Interviewer: How does an antibody grip a surface where exposed hydrophobic side chains sit among charges and polar loops? That is the problem posed by this SCP domain-containing protein from Chitinophagaceae.

The target sequence is: MVNDYRKTKKLAPLQNNAAIEYQARRHSMDMGTHRIPFGHQGLSFRIKYIQEKVPGATIVGENVAFGNLSAKAVVSGWIKSTEHRKNMEGNFKYTGIGVTRNMQNQLYFTQIFAR

The starting antibody Fv is: VH: EVQLVESGGGLVQPGGSLRLSCAASGFTYDDDIDNWVRQAPGKGLEWVGEIRSKELGGTTHYAESVKGRFTISRDDSKNSLYLQMNSLKTEDTAVYYCARESLQQNPRTGEWENVFPWGQGTTVTVSS VL: DIVMTQTPLSLSVTPGQPASISCKSSQSLLVGKQYTFLNWVLQKPGQSPQRLIYEASKRDSGVPDRFSGSGSGTDFTLKISRVEAEDVGVYYCMQDSRLTTFGQGTKLEIK

Co-folded model of the target and the binder:
């Protein structure tokens, strides 16, 4: 979905990365289980992990969403938000997404971008 | 509520070894980055190295001045951080602090906060 | 290593007056436009260091609102709107975007 959007802006597609995906899934799970609040709490730790595991990574961005939403609806909402859209259009090489469904049947999404 | 306490400082001869300990208490979240920072007499702060919690990969990093001589480790079953110092030099004389950057929930407000407590320091003197 | 340069290195202030300390980094500390790895640390006489500000402008819990941080990219400022006697000590800027480095310190004294 994000790469489809980037194609419409004539931007290079992003490659999935396992370390980034791990952090994205972990954050979605932490939010979904209410171990931490919805948002970007702990972002500095995720940045430091990714910078270590993705050699040469100097730029990291993060988008979050939750609700009973499809992936298409999430991406559409991020496109409408200036801060989220900047990440989707950013000069990144790598991405990872984490999706967690909690016990209240709510979906939590985290997508992390790295250069 | 969160607390760090250093111990293990003392007088040691050049070339000797010493192990510092840092006891951690009151931390309730898994993401931590632990640091050793030193301060030579009359001087500013100098970062020695870090260790990341298991959840953050458990990796270590060191300042060039101590690389190969100092080793940082954790024992989560004892809530403890260690600095093993080998091949000590007189320029290693300093007060050594442990400090932990962590994410914690404030018990009064319920809000999640980035916190960075420091211990009280332990003194290492390297002298013949 | 990222070099952190503080000015001034020493500052004498009359109680109740403002103070300002500048810090410049050799590289940008902003990552992804979402996090700036700039901290301010105070060491009071005879005490261990304590962080005052993280993320360039966020106060740690319990830090009085007379302390404020600002800045962007490579240039940062710590301001104290009204200096009090308990503010005496050495102020360090600190970056932790890579291997942690400190500025030289700024000693704040009361006139």
């Amino acid at each position: 979905m994000v790469n489809d959007y980037r194609k419409t802006k004539k931007l290079a597609p992003l490659q999935n990365n396992a370390a980034i995906e791990y952090q994205a899934r972990r954050h979605s799970m932490d939010m979904g289980t209410h171990r931490i609040p919805f948002g970007h709490q702990g972002l500095s730790f995720r940045i430091k992990y990714i910078q270590e595991k993705v050699p040469g990574a100097t730029i990291v961005g993060e988008n979050v969403a939750f609700g009973n939403l499809s992936a298409k609806a999430v991406v559409s909402g991020w496109i409408k938000s200036t801060e989220h859209r900047k990440n989707m259009e950013g000069n990144f090489k790598y991405t990872g997404i984490g999706v967690t469904r909690n016990m209240q049947n709510q979906l939590y999404f985290t997508q992390i971008f790295a250069r | 509520e969160v607390q760090l306490v250093e111990s293990g400082g003392g007088l040691v001869q050049p070339g000797g070894s010493l192990r510092l300990s840092c006891a951690a208490s009151g931390f309730t979240y898994d993401d931590d980055i632990d640091n050793w920072v030193r301060q030579a007499p009359g001087k500013g702060l100098e970062w020695v190295g870090e260790i990341r919690s298991k959840e953050l990969g458990g990796t270590t990093h060191y300042a060039e001045s101590v690389k190969g001589r100092f080793t940082i480790s954790r024992d989560d079953s004892k809530n403890s951080l260690y600095l093993q110092m080998n091949s000590l030099k007189t320029e290693d004389t300093a007060v050594y602090y442990c400090a932990r950057e962590s994410l914690q929930q404030n018990p009064r407000t319920g809000e999640w906060e980035n916190v960075f407590p420091w211990g009280q320091g332990t003194t290492v003197t390297v002298s013949s | 290593d990222i070099v952190m340069t503080q000015t001034p290195l020493s500052l004498s202030v009359t109680p109740g007056q403002p103070a300002s300390i500048s810090c410049k980094s050799s590289q940008s500390l902003l990552v992804g436009k979402q996090y700036t790895f700039l901290n301010w640390v105070l060491q009071k006489p005879g005490q261990s260091p304590q962080r005052l500000i993280y993320e360039a402008s966020k106060r740690d819990s319990g830090v009085p609102d007379r302390f404020s941080g600002s800045g962007s990219g490579t240039d940062f400022t710590l301001k104290i709107s009204r200096v009090e006697a308990e503010d005496v000590g050495v102020y360090y800027c600190m970056q932790d975007s890579r291997l942690t480095t400190f500025g030289q310190g700024t000693k704040l004294e009361i006139k």

Designer: All structures and binding outcomes here are computed, and none comes from an experiment. Numbering runs sequentially along each chain; antibody residues carry VH or VL, and unlabelled residues are the target's. Initially, both chains meet a helix bearing Phe45, Ile47, Lys48 and Glu52, while CDR-H3 reaches the loop around Arg35.

Interviewer: What does VH leucine 56 to methionine do?

Designer: Predicted affinity is about the same, so the starting design remains the baseline for comparison. Either side chain at this CDR-H2 position rests against Phe45, apparently offering a similar hydrophobic surface.

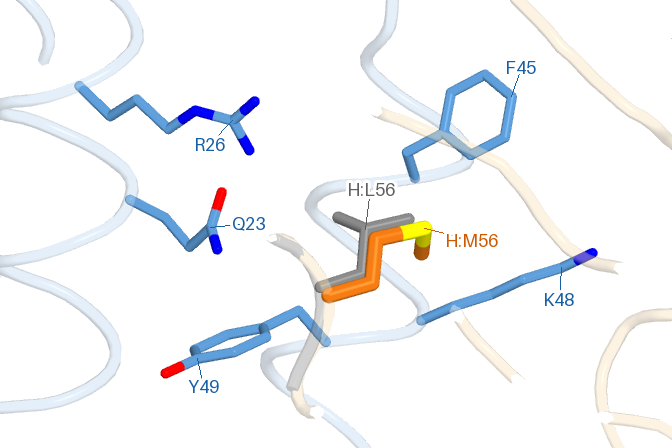
VH leucine 56 to methionine near Phe45 and Tyr49, with the old side chain gray, the new orange and target residues blue. Dashes in these pictures mark polar contacts in a single prediction; only those that persist from model to model count as bonds in the text.

Interviewer: And VH aspartate 32 to serine?

Designer: Predicted binding hardly changes, and aspartate stays. Both residues only graze Phe45 from CDR-H1. VH Tyr29 loses its contacts with Asp30 and Arg35, and VH Trp112 leaves Ile36, without evident cost.

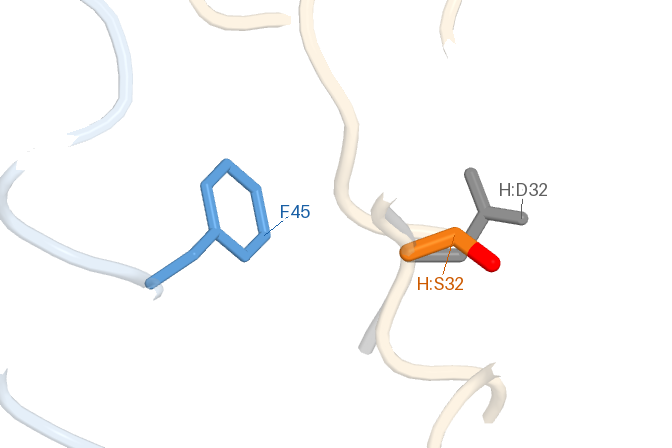
VH aspartate 32 to serine beside Phe45.

Interviewer: What about VH tryptophan 112 to serine, in CDR-H3?

Designer: Predicted affinity increases, making this the baseline. Tryptophan lies against Arg35, Ile36 and Pro37. Serine instead hydrogen-bonds to the Arg35 backbone and, through both side chain and backbone, to Gln41. A small polar residue seems to suit this loop's bonding groups. Elsewhere, VL Gln34 trades contact with Leu43 for a hydrogen bond to Asn87, and VH Glu101 loses its salt bridge to Lys48.

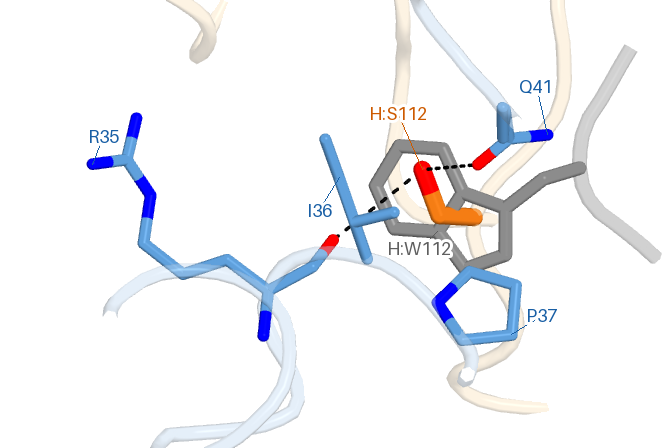
VH tryptophan 112 to serine with Arg35, Ile36, Pro37 and Gln41.

Interviewer: Suppose a mutant combines VH aspartate 31 to valine, VH glutamate 55 to valine, VL lysine 33 to aspartate and VL phenylalanine 37 to histidine.

Designer: It is a poorer predicted binder and is dropped. VH Val31 cannot keep the salt bridge to Arg26, although VH Val55 now touches that arginine. VL His37 retains Lys48 but loses phenylalanine's packing against Ser44 and Ile47. VL position 33 makes no lasting contact either way. The lost charge pair and packing may both matter.

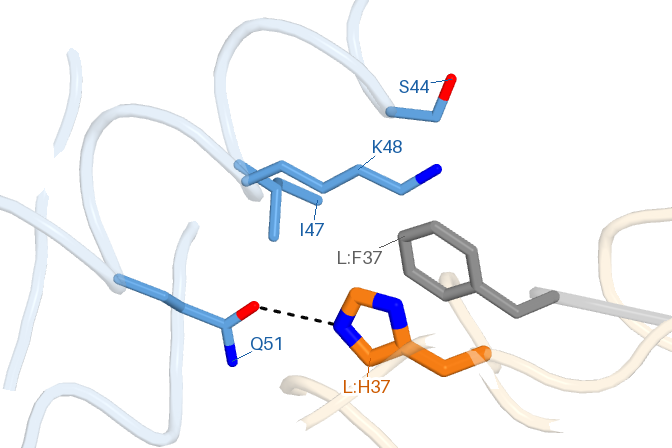
VL phenylalanine 37 to histidine near Ser44, Ile47 and Lys48.

Interviewer: How about VH tyrosine 29 to tryptophan, VH aspartate 31 to tyrosine, VH isoleucine 33 to threonine and VL glycine 32 to arginine?

Designer: Predicted affinity decreases sharply, so the baseline stands. The original CDR-H1 residues engage Asp30, Arg26 and Phe45, among others, while VL Gly32 skirts Ile59, Val60 and Asn87, where arginine might not fit. This mutant cannot be placed reliably on the target, leaving the cause uncertain.

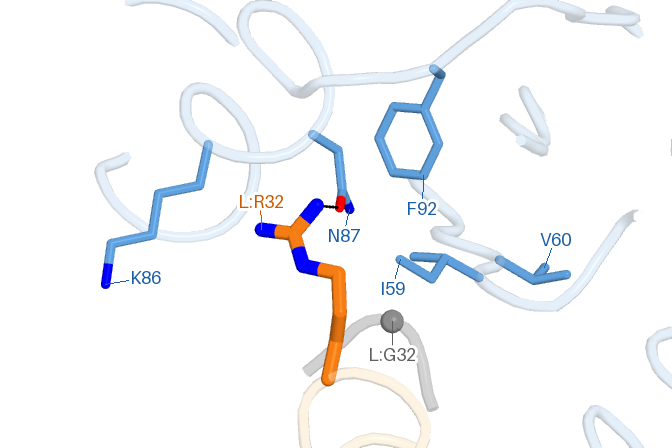
VL glycine 32 to arginine near Ile59, Val60 and Asn87.

Interviewer: And VH tyrosine 29 to arginine, VH serine 102 to tyrosine, VH serine 112 to proline and VL aspartate 96 to serine?

Designer: This mutant is predicted to bind far more weakly and is discarded. Its geometry is unresolved, so chemistry offers only suggestions. Proline lacks the hydroxyl and backbone NH available to VH Ser112, and serine cannot reproduce the salt bridge from VL Asp96 to Lys48.

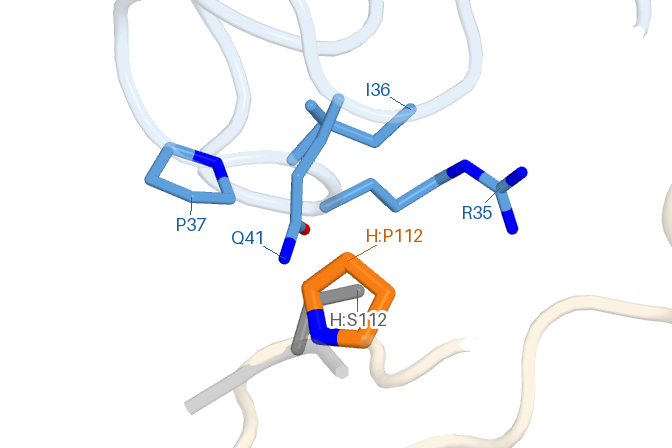
VH serine 112 to proline near Arg35 and Gln41.

Interviewer: What happens with VL tyrosine 35 to threonine alone?

Designer: It is a much poorer predicted binder, so tyrosine stays. The CDR-L1 ring covers Leu43, Ser44 and Ile47, whereas the shorter threonine misses Leu43. VH Arg52 and VH Thr59 also lose their polar bonds to Glu52, suggesting that the ring helps seat both chains on the helix.

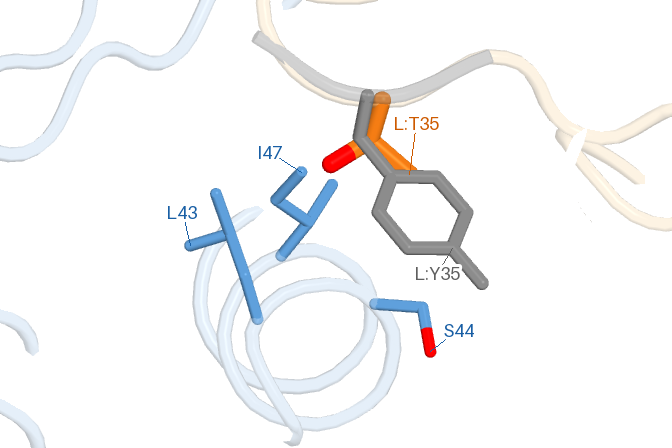
VL tyrosine 35 to threonine with Leu43, Ser44 and Ile47.

Interviewer: And next door, VL glutamine 34 to glycine?

Designer: Predicted affinity decreases greatly, and glutamine is retained. It lies against Gly61 and Glu62, hydrogen-bonding to the Glu62 backbone and to Asn87. No dependable arrangement emerges with glycine, which presumably removes that anchor and may loosen the loop.

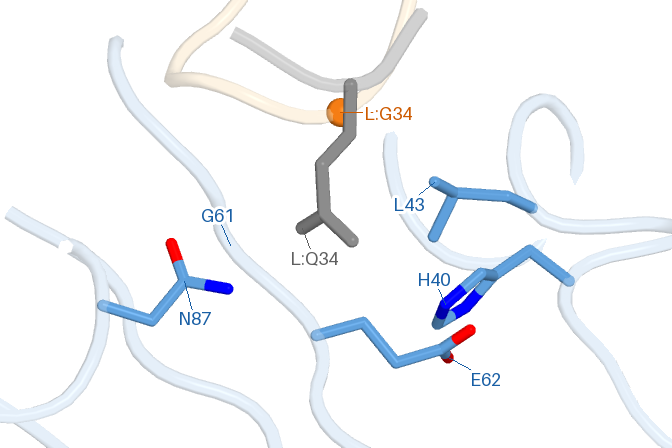
VL glutamine 34 to glycine near Gly61, Glu62 and Asn87.

Interviewer: What of VH leucine 56 to histidine, VH glutamate 101 to isoleucine, VL tyrosine 35 to methionine and VL phenylalanine 37 to serine?

Designer: The combination is predicted to bind much more weakly and is set aside. In the baseline, both VH residues touch Phe45, and both VL rings cover Ser44 and Ile47. Disrupted helix packing is plausible, but the modelled complex is too uncertain to show it.

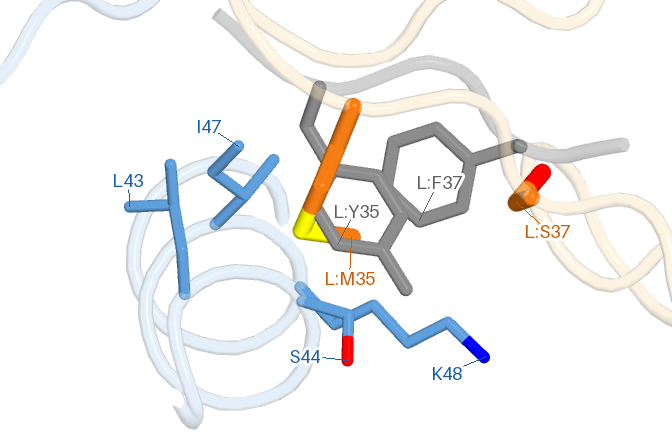
VL tyrosine 35 to methionine and VL phenylalanine 37 to serine near Ser44 and Ile47.

Interviewer: How does VH leucine 103 to isoleucine fare?

Designer: It is a better predicted binder and becomes the baseline. This CDR-H3 residue keeps Gln41 and Phe45 but gives up Ile36, while VH Asn114 gains a hydrogen bond to Gln41. Branching nearer the backbone may settle the loop more favorably.

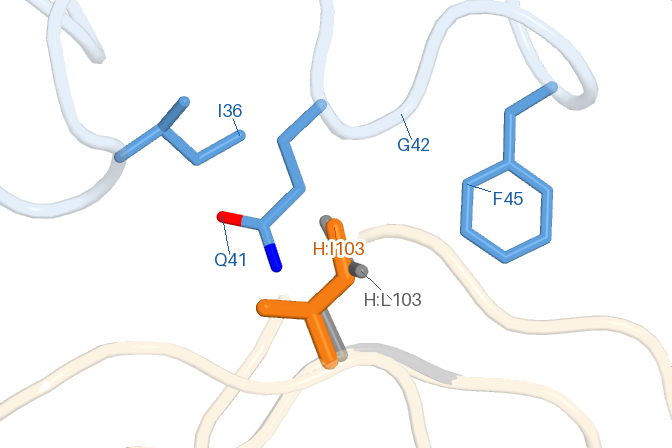
VH leucine 103 to isoleucine with Ile36, Gln41 and Phe45.

Interviewer: Consider VH aspartate 31 to tyrosine, VH isoleucine 103 to leucine, VL glutamine 34 to glycine and VL serine 97 to isoleucine.

Designer: Predicted affinity decreases steeply, and none is kept. VH Tyr31 hydrogen-bonds to Gln23 while VH Asp30 takes over the Arg26 salt bridge, but VL Gly34 loses the bonds to Glu62 and Asn87. Both VL Gly34 and VH Leu103 are disfavored in single comparisons, so they probably contribute.

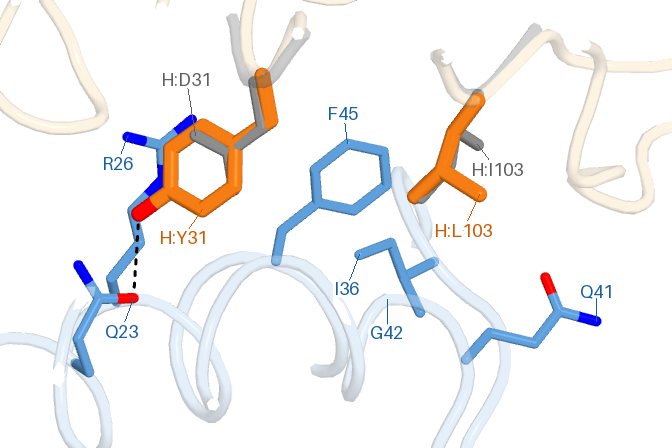
VH isoleucine 103 to leucine and VH aspartate 31 to tyrosine near Arg26, Gln41 and Phe45.

Interviewer: And, all in VH, glutamine 105 to arginine, serine 112 to tryptophan, valine 115 to isoleucine and phenylalanine 116 to tyrosine?

Designer: That mutant is predicted to bind more weakly, leaving the baseline unchanged. VH Trp112 exchanges serine's hydrogen bonds for packing against Arg35 and Pro37. The other replacements make no persistent contact, so tryptophan is the likeliest cause, consistent with the earlier single replacement.

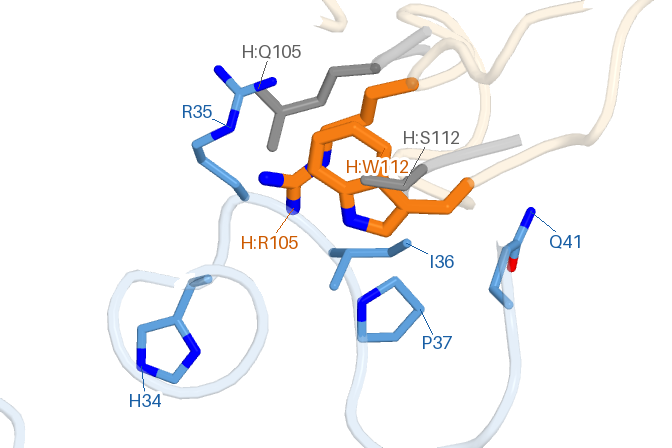
VH serine 112 to tryptophan and VH glutamine 105 to arginine, with Arg35, Pro37 and Gln41.

Interviewer: What does VH asparagine 114 to aspartate do?

Designer: Predicted affinity holds roughly steady, and the baseline stays. The hydrogen bond to Gln41 fades to a glancing contact, while VH Glu101 regains its Lys48 salt bridge, perhaps compensating.

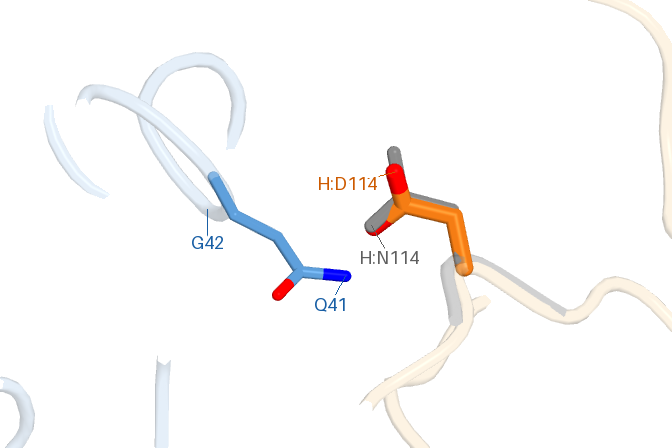
VH asparagine 114 to aspartate beside Gln41 and Gly42.

Interviewer: What if VH asparagine 114 to aspartate comes with VH valine 115 to isoleucine, VH phenylalanine 116 to tyrosine and VL serine 97 to leucine?

Designer: The mutant is predicted to bind more tightly, and all four enter the baseline. VH Asp114 rests against Gln41, and the VH Glu101 salt bridge returns. VH positions 115 and 116 still make no stable target contact, and VL position 97 only brushes Gln51. These contacts do not explain the gain or single out a replacement.

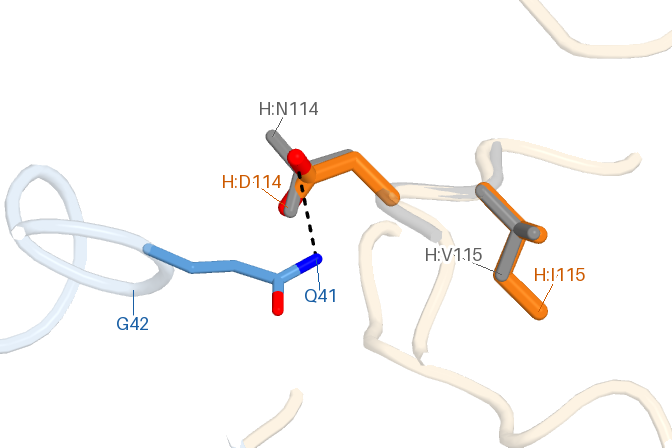
VH asparagine 114 to aspartate and VH valine 115 to isoleucine, with Gln41 and Gly42.

Interviewer: And VH arginine 108 to glutamate?

Designer: Predicted binding is essentially unchanged, so arginine stays. Neither residue engages the target steadily from this part of CDR-H3, which probably explains why reversing the charge matters little.

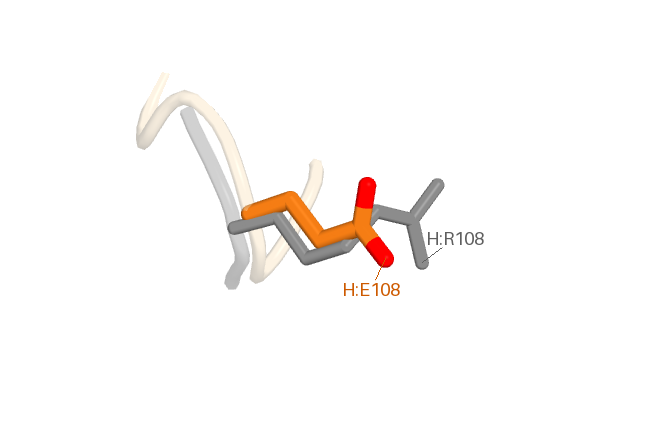
VH arginine 108 to glutamate, with no target residue close enough to show.

Interviewer: Which design comes out best?

Designer: The one carrying VH Ile103, VH Ser112, VH Asp114, VH Ile115, VH Tyr116 and VL Leu97. It is a far better predicted binder than the start, with moderate confidence in its modelled interface.

Its sequence is: VH: EVQLVESGGGLVQPGGSLRLSCAASGFTYDDDIDNWVRQAPGKGLEWVGEIRSKELGGTTHYAESVKGRFTISRDDSKNSLYLQMNSLKTEDTAVYYCARESIQQNPRTGESEDIYPWGQGTTVTVSS VL: DIVMTQTPLSLSVTPGQPASISCKSSQSLLVGKQYTFLNWVLQKPGQSPQRLIYEASKRDSGVPDRFSGSGSGTDFTLKISRVEAEDVGVYYCMQDLRLTTFGQGTKLEIK

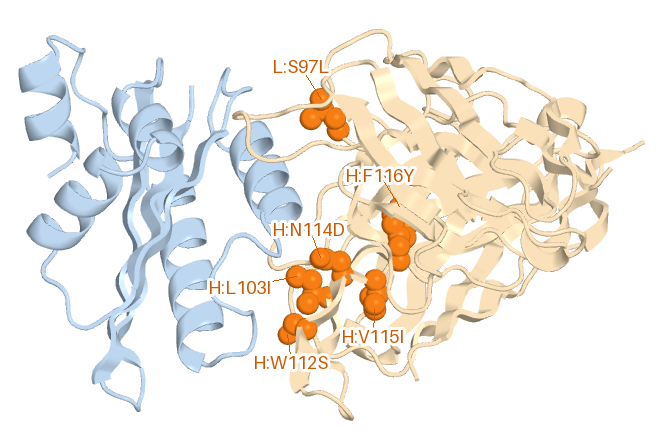
The final complex, with the target pale blue, the binder pale orange and side chains that differ from the start as orange spheres.

Interviewer: So what does this target want from a binder?

Designer: The predictions favor hydrophobic cover along the helix: aromatic VL Tyr35 and probably VL Phe37 over Ile47, with VH Ile33, VH Ile103 and leucine or methionine at VH position 56 around Phe45. Beside that patch, they favor hydrogen bonding, from VL Gln34 to Glu62 and Asn87, and from small VH Ser112 to Arg35 and Gln41.

Complementary charges complete the modelled interface, though no single replacement tests them: VH Asp31 meets Arg26, VH Arg52 meets Glu52, and VH Glu101 and VL Asp96 meet Lys48. The predictions argue against shrinking VL Gln34 or VL Tyr35, restoring tryptophan at VH position 112, or replacing several helix contacts at once.